# Side-chain swaps in a nanobody against an ASCH domain protein

The starting design is a 122-residue nanobody modelled against an ASCH domain-containing protein from Nostocales. Its CDR1 and CDR2 rest mainly on target helices, while CDR3 reaches toward two tryptophans. All structures and outcomes here are computed predictions, not laboratory measurements.

Target: MKAISLWQPWASLIPLGMKQVETRHWSTRYKGDLLICSARRDNSSQETYFYEVVKPINPKLTYNDFPFGMAVAVVNLKNCLLMTNELISKQTSLEISLGLWEVGRYAWMFDNIRPIKPFEVIGRQGLFEVNFNG

Starting nanobody: QVQLQESGGGLVQAGGSLRLSCAVSGSDFRLLRVDWYRQAPGKQRELVASLILGIFTNYADSVKGRFTITRDNAKNTVYLQMNSLKPEDTAVYYCHALVAFDEESTYLEKYWGQGTQVTVSS

This is the structural model for those sequences.
């Protein structure tokens, strides 16, 4: 299965339903099942962002419950779209705040988001393969 | 760097209204969260209102329905509209902000304003 990595807490915001679009400076022609993985990186700024921004919106979460270095969801990658002023203007304020939305970047549009039991993944930069038949 | 400047405090009679402003100035920053705190004489500083990601609002129970936090995105200015003021609202009001200096939100800092006095007479 094709996979991408995100830093926590943003990786887990996808299976939590807060985040449905990933923003990147690069694109793919691939469509279909995509494995969402959390990177191993865990620093004080990620924890600050969680407690100051994420937790007030999701009071039952704790930072220590987030999986790091793991696959956390399967999504359907529906489209990878070039960002234009028109596309940006159609996004919710929440989606805008959770990514980097600038003309010339790419919006990776997800649907059919399926949380999974987390399992360890050695993450790579870009789009990579994981042996998983979800 | 970022600086916060509160304004709009003053003396008002009970039942009256005031609007506080928090102007956030600086370069190459994003506002992730803005809070209003207040501190009455002899009391601990308390959270009054929060605006998170410009969307989600939270209020202390003592001010719900009377106070409203809003943002002017064009000016990086956050407002606290205070209606139906009571003598127990008398305090110094402080603006507090969580700011990101990078696109990935990995360089975060917190800033306080100097405070503005609100006095509500009976």
């Amino acid at each position: 299965m094709k996979a991408i990595s995100l830093w926590q807490p943003w990786a887990s915001l996808i299976p939590l339903g807060m985040k449905q679009v990933e923003t990147r400076h690069w694109s793919t022609r691939y469509k279909g099942d995509l494995l969402i993985c959390s990177a191993r990186r865990d620093n004080s700024s990620q924890e600050t962002y969680f407690y100051e921004v994420v937790k007030p919106i999701n009071p039952k979460l704790t930072y220590n419950d987030f999986p790091f270095g793991m696959a956390v969801a399967v999504v359907n990658l529906k489209n990878c779209l070039l960002m234009t002023n028109e596309l940006i203007s159609k996004q919710t304020s929440l989606e805008i705040s959770l990514g980097l939305w600038e003309v010339g970047r790419y919006a990776w549009m997800f649907d059919n988001i399926r949380p999974i039991k987390p399992f360890e993944v050695i993450g790579r930069q870009g789009l990579f393969e994981v042996n998983f038949n979800g | 760097q970022v600086q916060l400047q509160e304004s709009g405090g003053g003396l008002v009679q009970a039942g009256g209204s005031l609007r506080l402003s928090c102007a956030v100035s600086g370069s190459d920053f994003r506002l992730l969260r803005v809070d209003w705190y207040r501190q009455a004489p002899g009391k601990q500083r308390e959270l009054v209102a929060s605006l998170i990601l410009g969307i989600f609002t939270n209020y202390a129970d003592s001010v719900k329905g009377r106070f409203t936090i809003t943002r002017d995105n064009a000016k990086n200015t956050v407002y606290l509209q205070m209606n139906s003021l009571k003598p127990e609202d008398t305090a110094v009001y402080y603006c507090h902000a969580l700011v990101a200096f990078d696109e990935e939100s990995t360089y975060l800092e917190k800033y306080w304003g100097q405070g503005t006095q609100v006095t509500v007479s009976s």

Numbering is sequential along each chain, without an antibody scheme. Residues are the nanobody's unless marked as the target's. Each candidate is compared with the parent sequence, the best design so far.

## Candidate 1

R33S removes a CDR1 arginine that forms a salt bridge and hydrogen bond with target E52, and N58I replaces a CDR2 residue grazing target P56. Predicted affinity decreases. I58 packs against the proline, but S33 hardly reaches the glutamate, and the lost charge pair probably outweighs the gain.

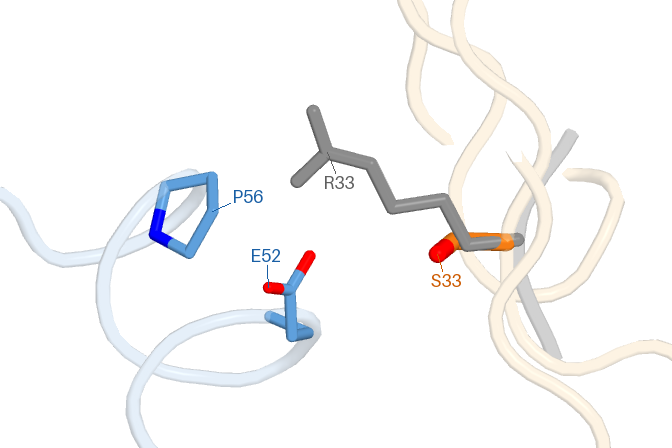
R33S near target E52 and P56, with the old side chain gray, the new one orange and target residues blue. Throughout, dashed lines are the polar contacts of just the one model drawn; the text goes by what most predictions agree on, which may be fewer bonds.

## Candidate 2

L32H changes a CDR1 leucine lying against target Y49, while I55P changes a CDR2 contact with target S93 and L94. Predicted affinity decreases sharply, and no reliable pose emerges. Histidine may suit the aromatic contact poorly, or proline may distort CDR2.

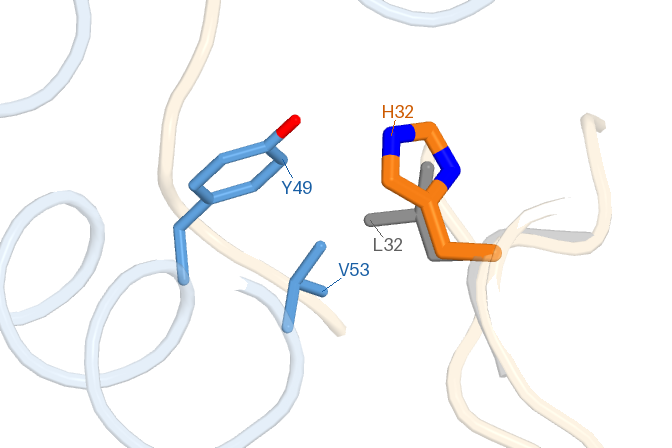
L32H overlaid on the parent's pose, with target Y49 and V53.

## Candidate 3

I52S and I55A shrink two CDR2 isoleucines, which touch target V53 and P56, and target S93 and L94, respectively. A large decrease in predicted affinity follows. Placement becomes uncertain, plausibly because serine cannot cover the nonpolar helix surface, though the swaps are not separated.

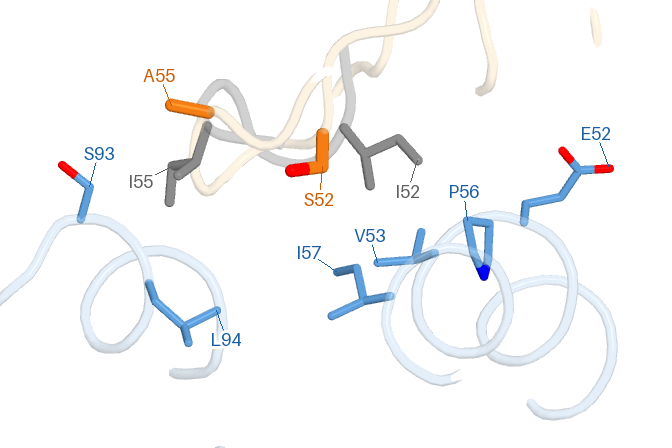
I52S and I55A on the parent's pose, near target V53, P56, S93 and L94.

## Candidate 4

L32V shortens the contact with target Y49, and N58K puts a charge at the edge of target P56. Predicted affinity again decreases steeply, leaving no dependable pose. Valine may fall short of the tyrosine, although lysine could also be responsible.

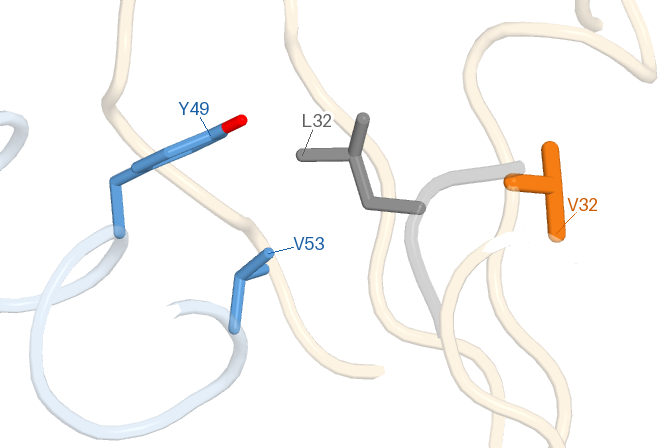
L32V superimposed on the parent's pose, beside target Y49 and V53.

## Candidate 5

In CDR3, L98S replaces a leucine resting on target E52, and E104L a glutamate resting on target W7. The pair greatly decreases predicted affinity. Without a trustworthy pose, contacts cannot show which swap matters.

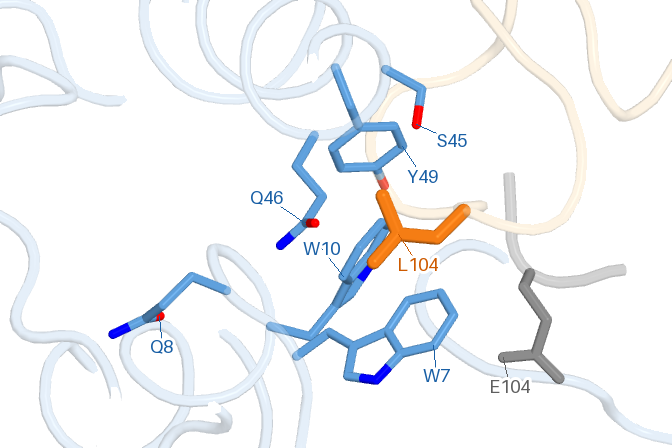
E104L placed on the parent's pose, near target W7, W10 and Y49.

## Candidate 6

I52L reshapes the side chain on target V53 and P56, while I55K charges the one on target S93 and L94. Predicted affinity decreases substantially, and the docking is unresolved. Position 52 may need isoleucine's particular branching, or lysine may be unwelcome beside the target leucine.

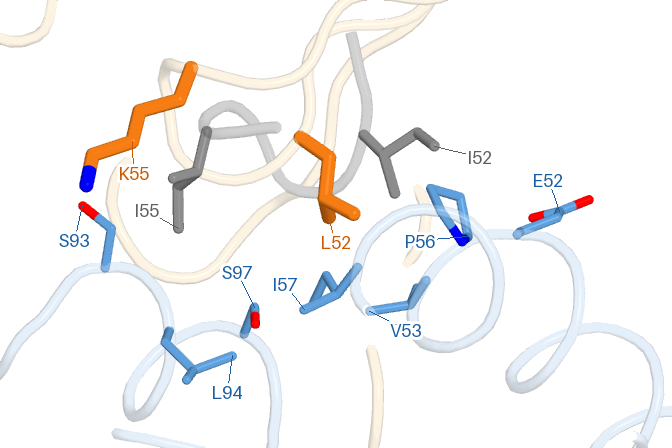
I52L and I55K near target V53, P56, S93 and L94.

## Candidate 7

I52S, L53F and F56P alter CDR2 residues that together cover target V53, P56, I57, L94 and S97. The decrease in predicted affinity is large. No convincing pose remains, perhaps because so much of the hydrophobic patch changes at once.

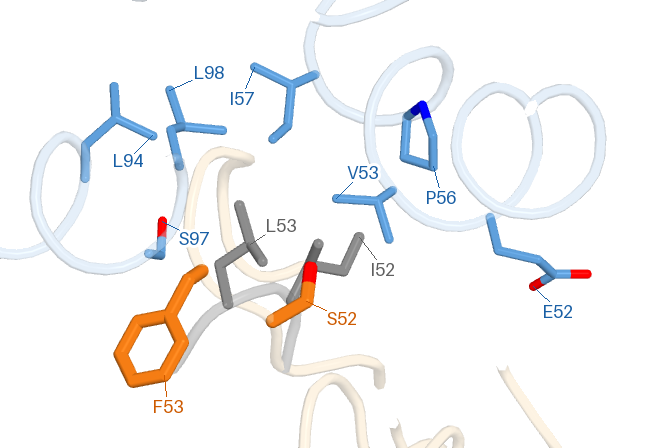
L53F and I52S laid onto the parent's pose, with target V53, P56 and S97.

## Candidate 8

F56V trims the ring on target I57 and L94, and E103M changes a contact with target L100. L108T shortens a leucine lying on target S45, T48 and Y49. Predicted affinity decreases heavily, with the placement in doubt. Shrinking two nonpolar contacts is a possible cause.

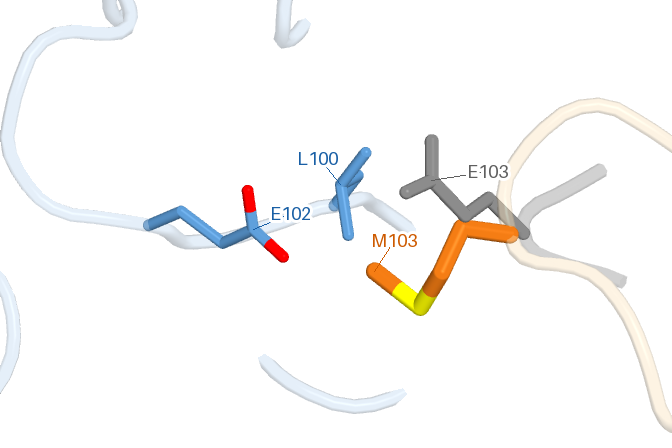
E103M on the parent's pose, beside target L100 and E102.

## Candidate 9

S105I enlarges a CDR3 serine touching target W10 and Y49. T106R replaces a threonine that packs on target W7 and hydrogen-bonds through its backbone to target S45. Predicted affinity increases, and both swaps are carried forward.

Both positions keep their partners, although K110 stops packing on target E52. The larger side chains may cover the aromatic rings more fully.

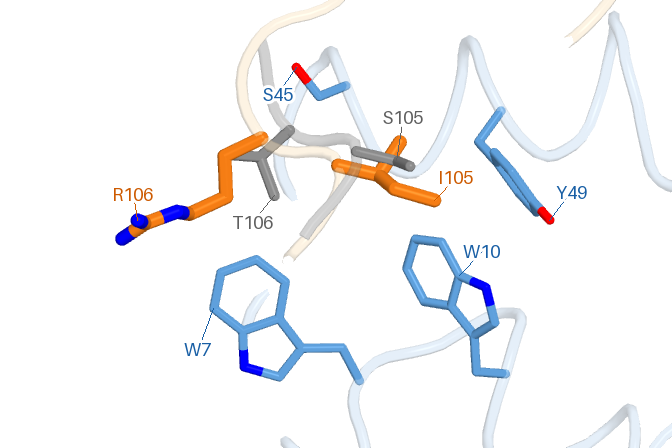
S105I and T106R with target W7, W10, S45 and Y49.

## Candidate 10

I105R changes the residue on target W10 and Y49. Alongside it, L31I alters a position without steady contact, and Y107H one that brushes target S45. An increase in predicted affinity makes this the parent sequence.

R105 retains the aromatic packing and adds a hydrogen bond to the backbone of target L98, while I31 and H107 make no lasting contact. Arginine's long stem and polar tip offer a likely, though not isolated, explanation.

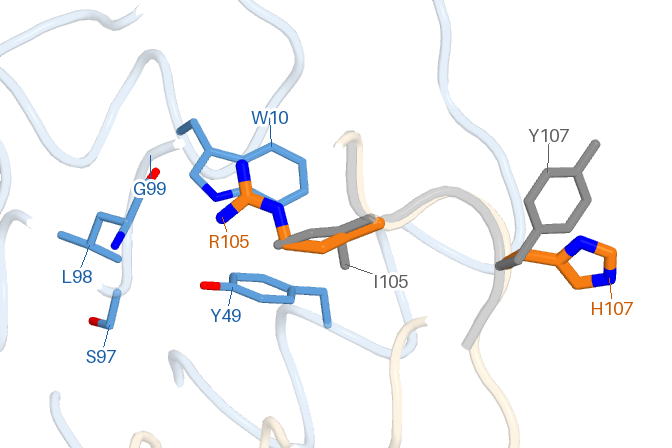
I105R and Y107H near target W10, Y49 and L98.

## Candidate 11

I55G removes the side chain on target S93 and L94, and H107Y restores tyrosine at a position currently without stable contact. Predicted affinity increases, so the parent sequence takes both swaps.

G55 has no steady partner, and Y107 only skims target S45. R30 trades a hydrogen bond to target G99 for packing on target L100 and a salt bridge with target E102. L53 loses its packing, and D35 nears the like-charged target E52. Glycine may let the loops resettle, suggesting that the packing of I55 was dispensable.

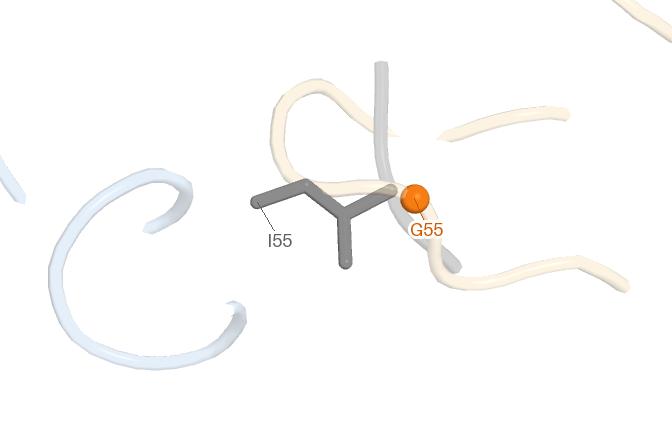
I55G with the previous nanobody laid onto the new pose, and no target residue close enough to draw.

## Candidate 12

I52S shrinks the contact with target V53, P56 and I57, while L108A shrinks that with target S45, T48 and Y49. Predicted affinity decreases markedly. No credible pose is found, presumably because two helix contacts lose nonpolar bulk together.

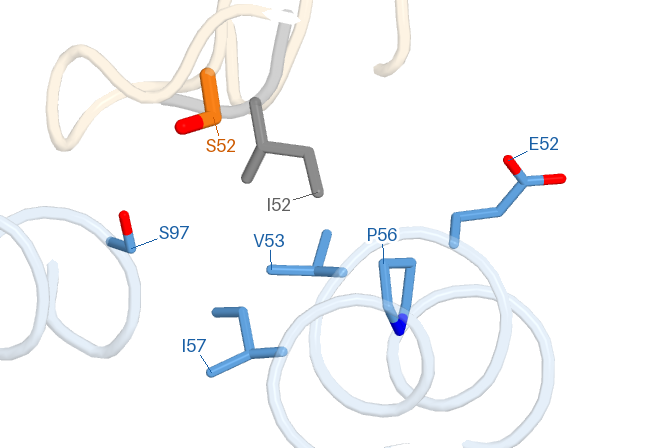
I52S near target V53, P56 and I57.

## Candidate 13

R105H replaces an arginine that now packs on target W10 and G99 and hydrogen-bonds to target Y49 and the L98 and G99 backbone. R106T restores threonine against target W7. Here predicted affinity decreases.

T106 makes a backbone hydrogen bond to target S45, while L108 loses its own. H105 packs on target W10 and Y49 but forms none of arginine's hydrogen bonds, probably for lack of reach.

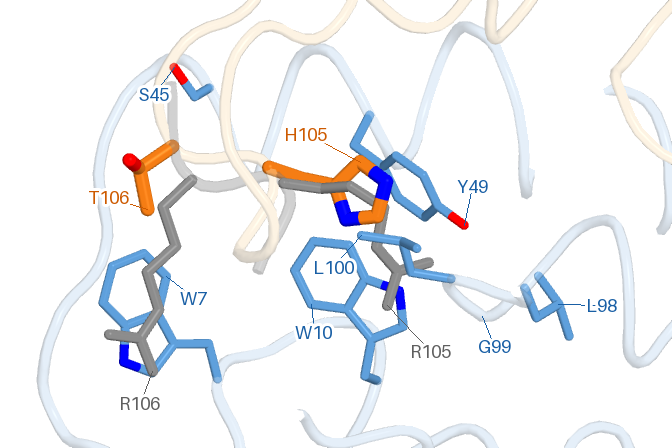
R105H and R106T with target W7, W10, Y49, L98 and G99.

## Candidate 14

G54A adds a methyl group where the backbone hydrogen-bonds to target S93, and L108F enlarges the residue on target S45, T48 and Y49. The result is a large decrease in predicted affinity.

A54 packs on target S93 and L94 without that bond, and L53 exchanges its backbone bond to target S97 for packing. F108 reaches target W10 but loses target T48 and the bond to target S45. Added bulk may displace both loops.

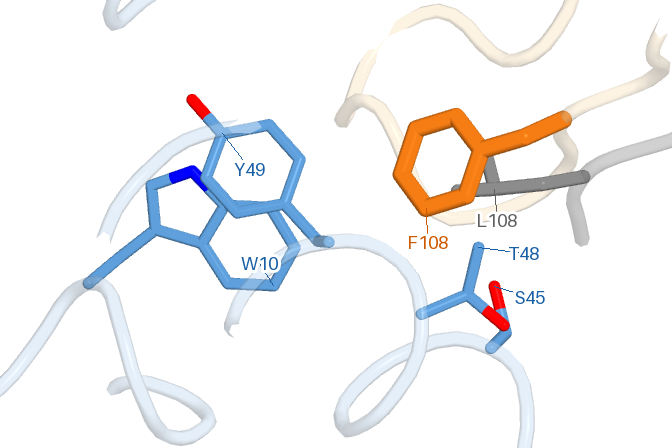
L108F among target W10, S45, T48 and Y49.

## Candidate 15

R30L removes the arginine that packs on target L100 and pairs with target E102. F56Y adds a hydroxyl to the ring on target I57, S93, L94 and S97. Predicted affinity decreases.

Y56 keeps its packing and gains a hydrogen bond to the backbone of target L94, but L30 scarcely meets the target. The missing salt bridge and the hydrogen bonds lost at R105 and L108 may outweigh that gain.

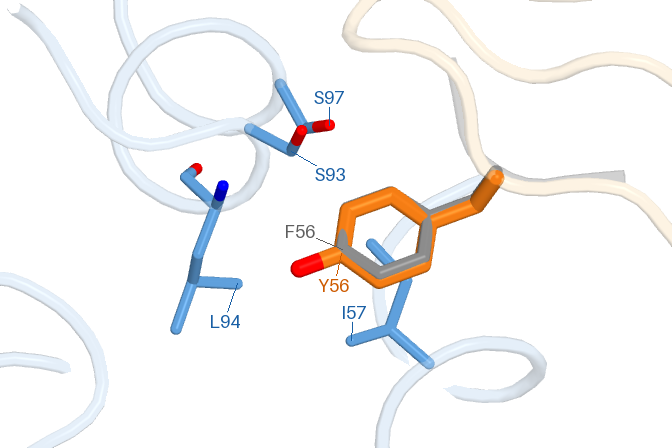
F56Y against target I57, S93, L94 and S97.

## Candidate 16

G54F adds a ring at the glycine bonded to target S93, and R106Y changes the contact with target W7. Predicted affinity decreases strongly.

F54 packs on target S93, I96 and S97, and Y106 on target W7 and W10. However, the pose shifts, the backbone bonds of positions 53 and 54 disappear, and R30 loses its salt bridge. As with alanine, a side chain at 54 may obstruct close backbone approach.

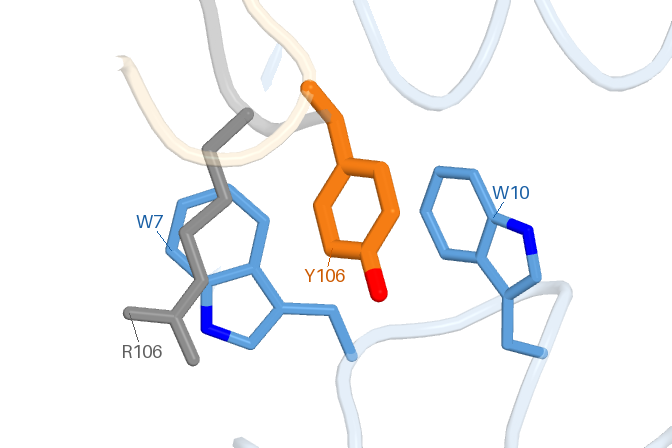
R106Y beside target W7 and W10.

## Final design and target preferences

The best design is candidate 11, carrying L31I, I55G, S105R and T106R relative to the start. Its predicted affinity is much higher, and its interface is modelled with confidence.

Final nanobody: QVQLQESGGGLVQAGGSLRLSCAVSGSDFRILRVDWYRQAPGKQRELVASLILGGFTNYADSVKGRFTITRDNAKNTVYLQMNSLKPEDTAVYYCHALVAFDEERRYLEKYWGQGTQVTVSS

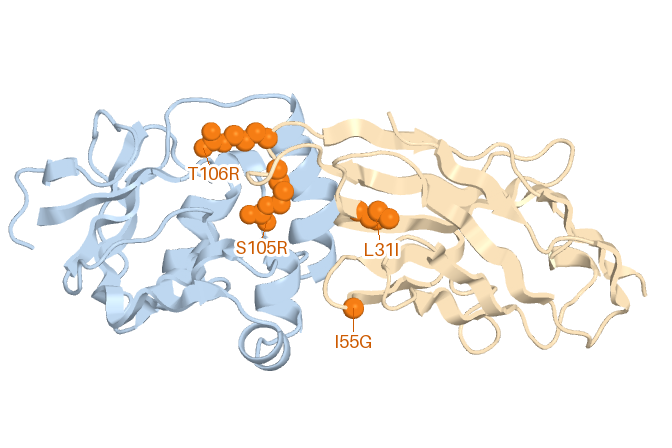
The final complex, with the target pale blue, the nanobody pale orange and side chains differing from the start as orange spheres.

Since swaps always came in groups, preferences at single positions are inferences. The predictions favor nonpolar side chains on the target helices: L32 and L108 around target Y49, I52 on target V53, P56 and I57, and F56 between target I57 and L94. They favor positive charges at R33 and K110 for target E52, and at R30 for target E102.

Arginine at 105 appears to suit a site combining aromatic packing with backbone hydrogen bonding, with R106 covering target W7. Glycines at 54 and 55 accompany close backbone contact with target S93 and S97. The predictions argue against shrinking the nonpolar contacts at 32, 52, 56 and 108, removing the salt bridges, or adding bulk at 54 and 108 at the cost of backbone hydrogen bonds.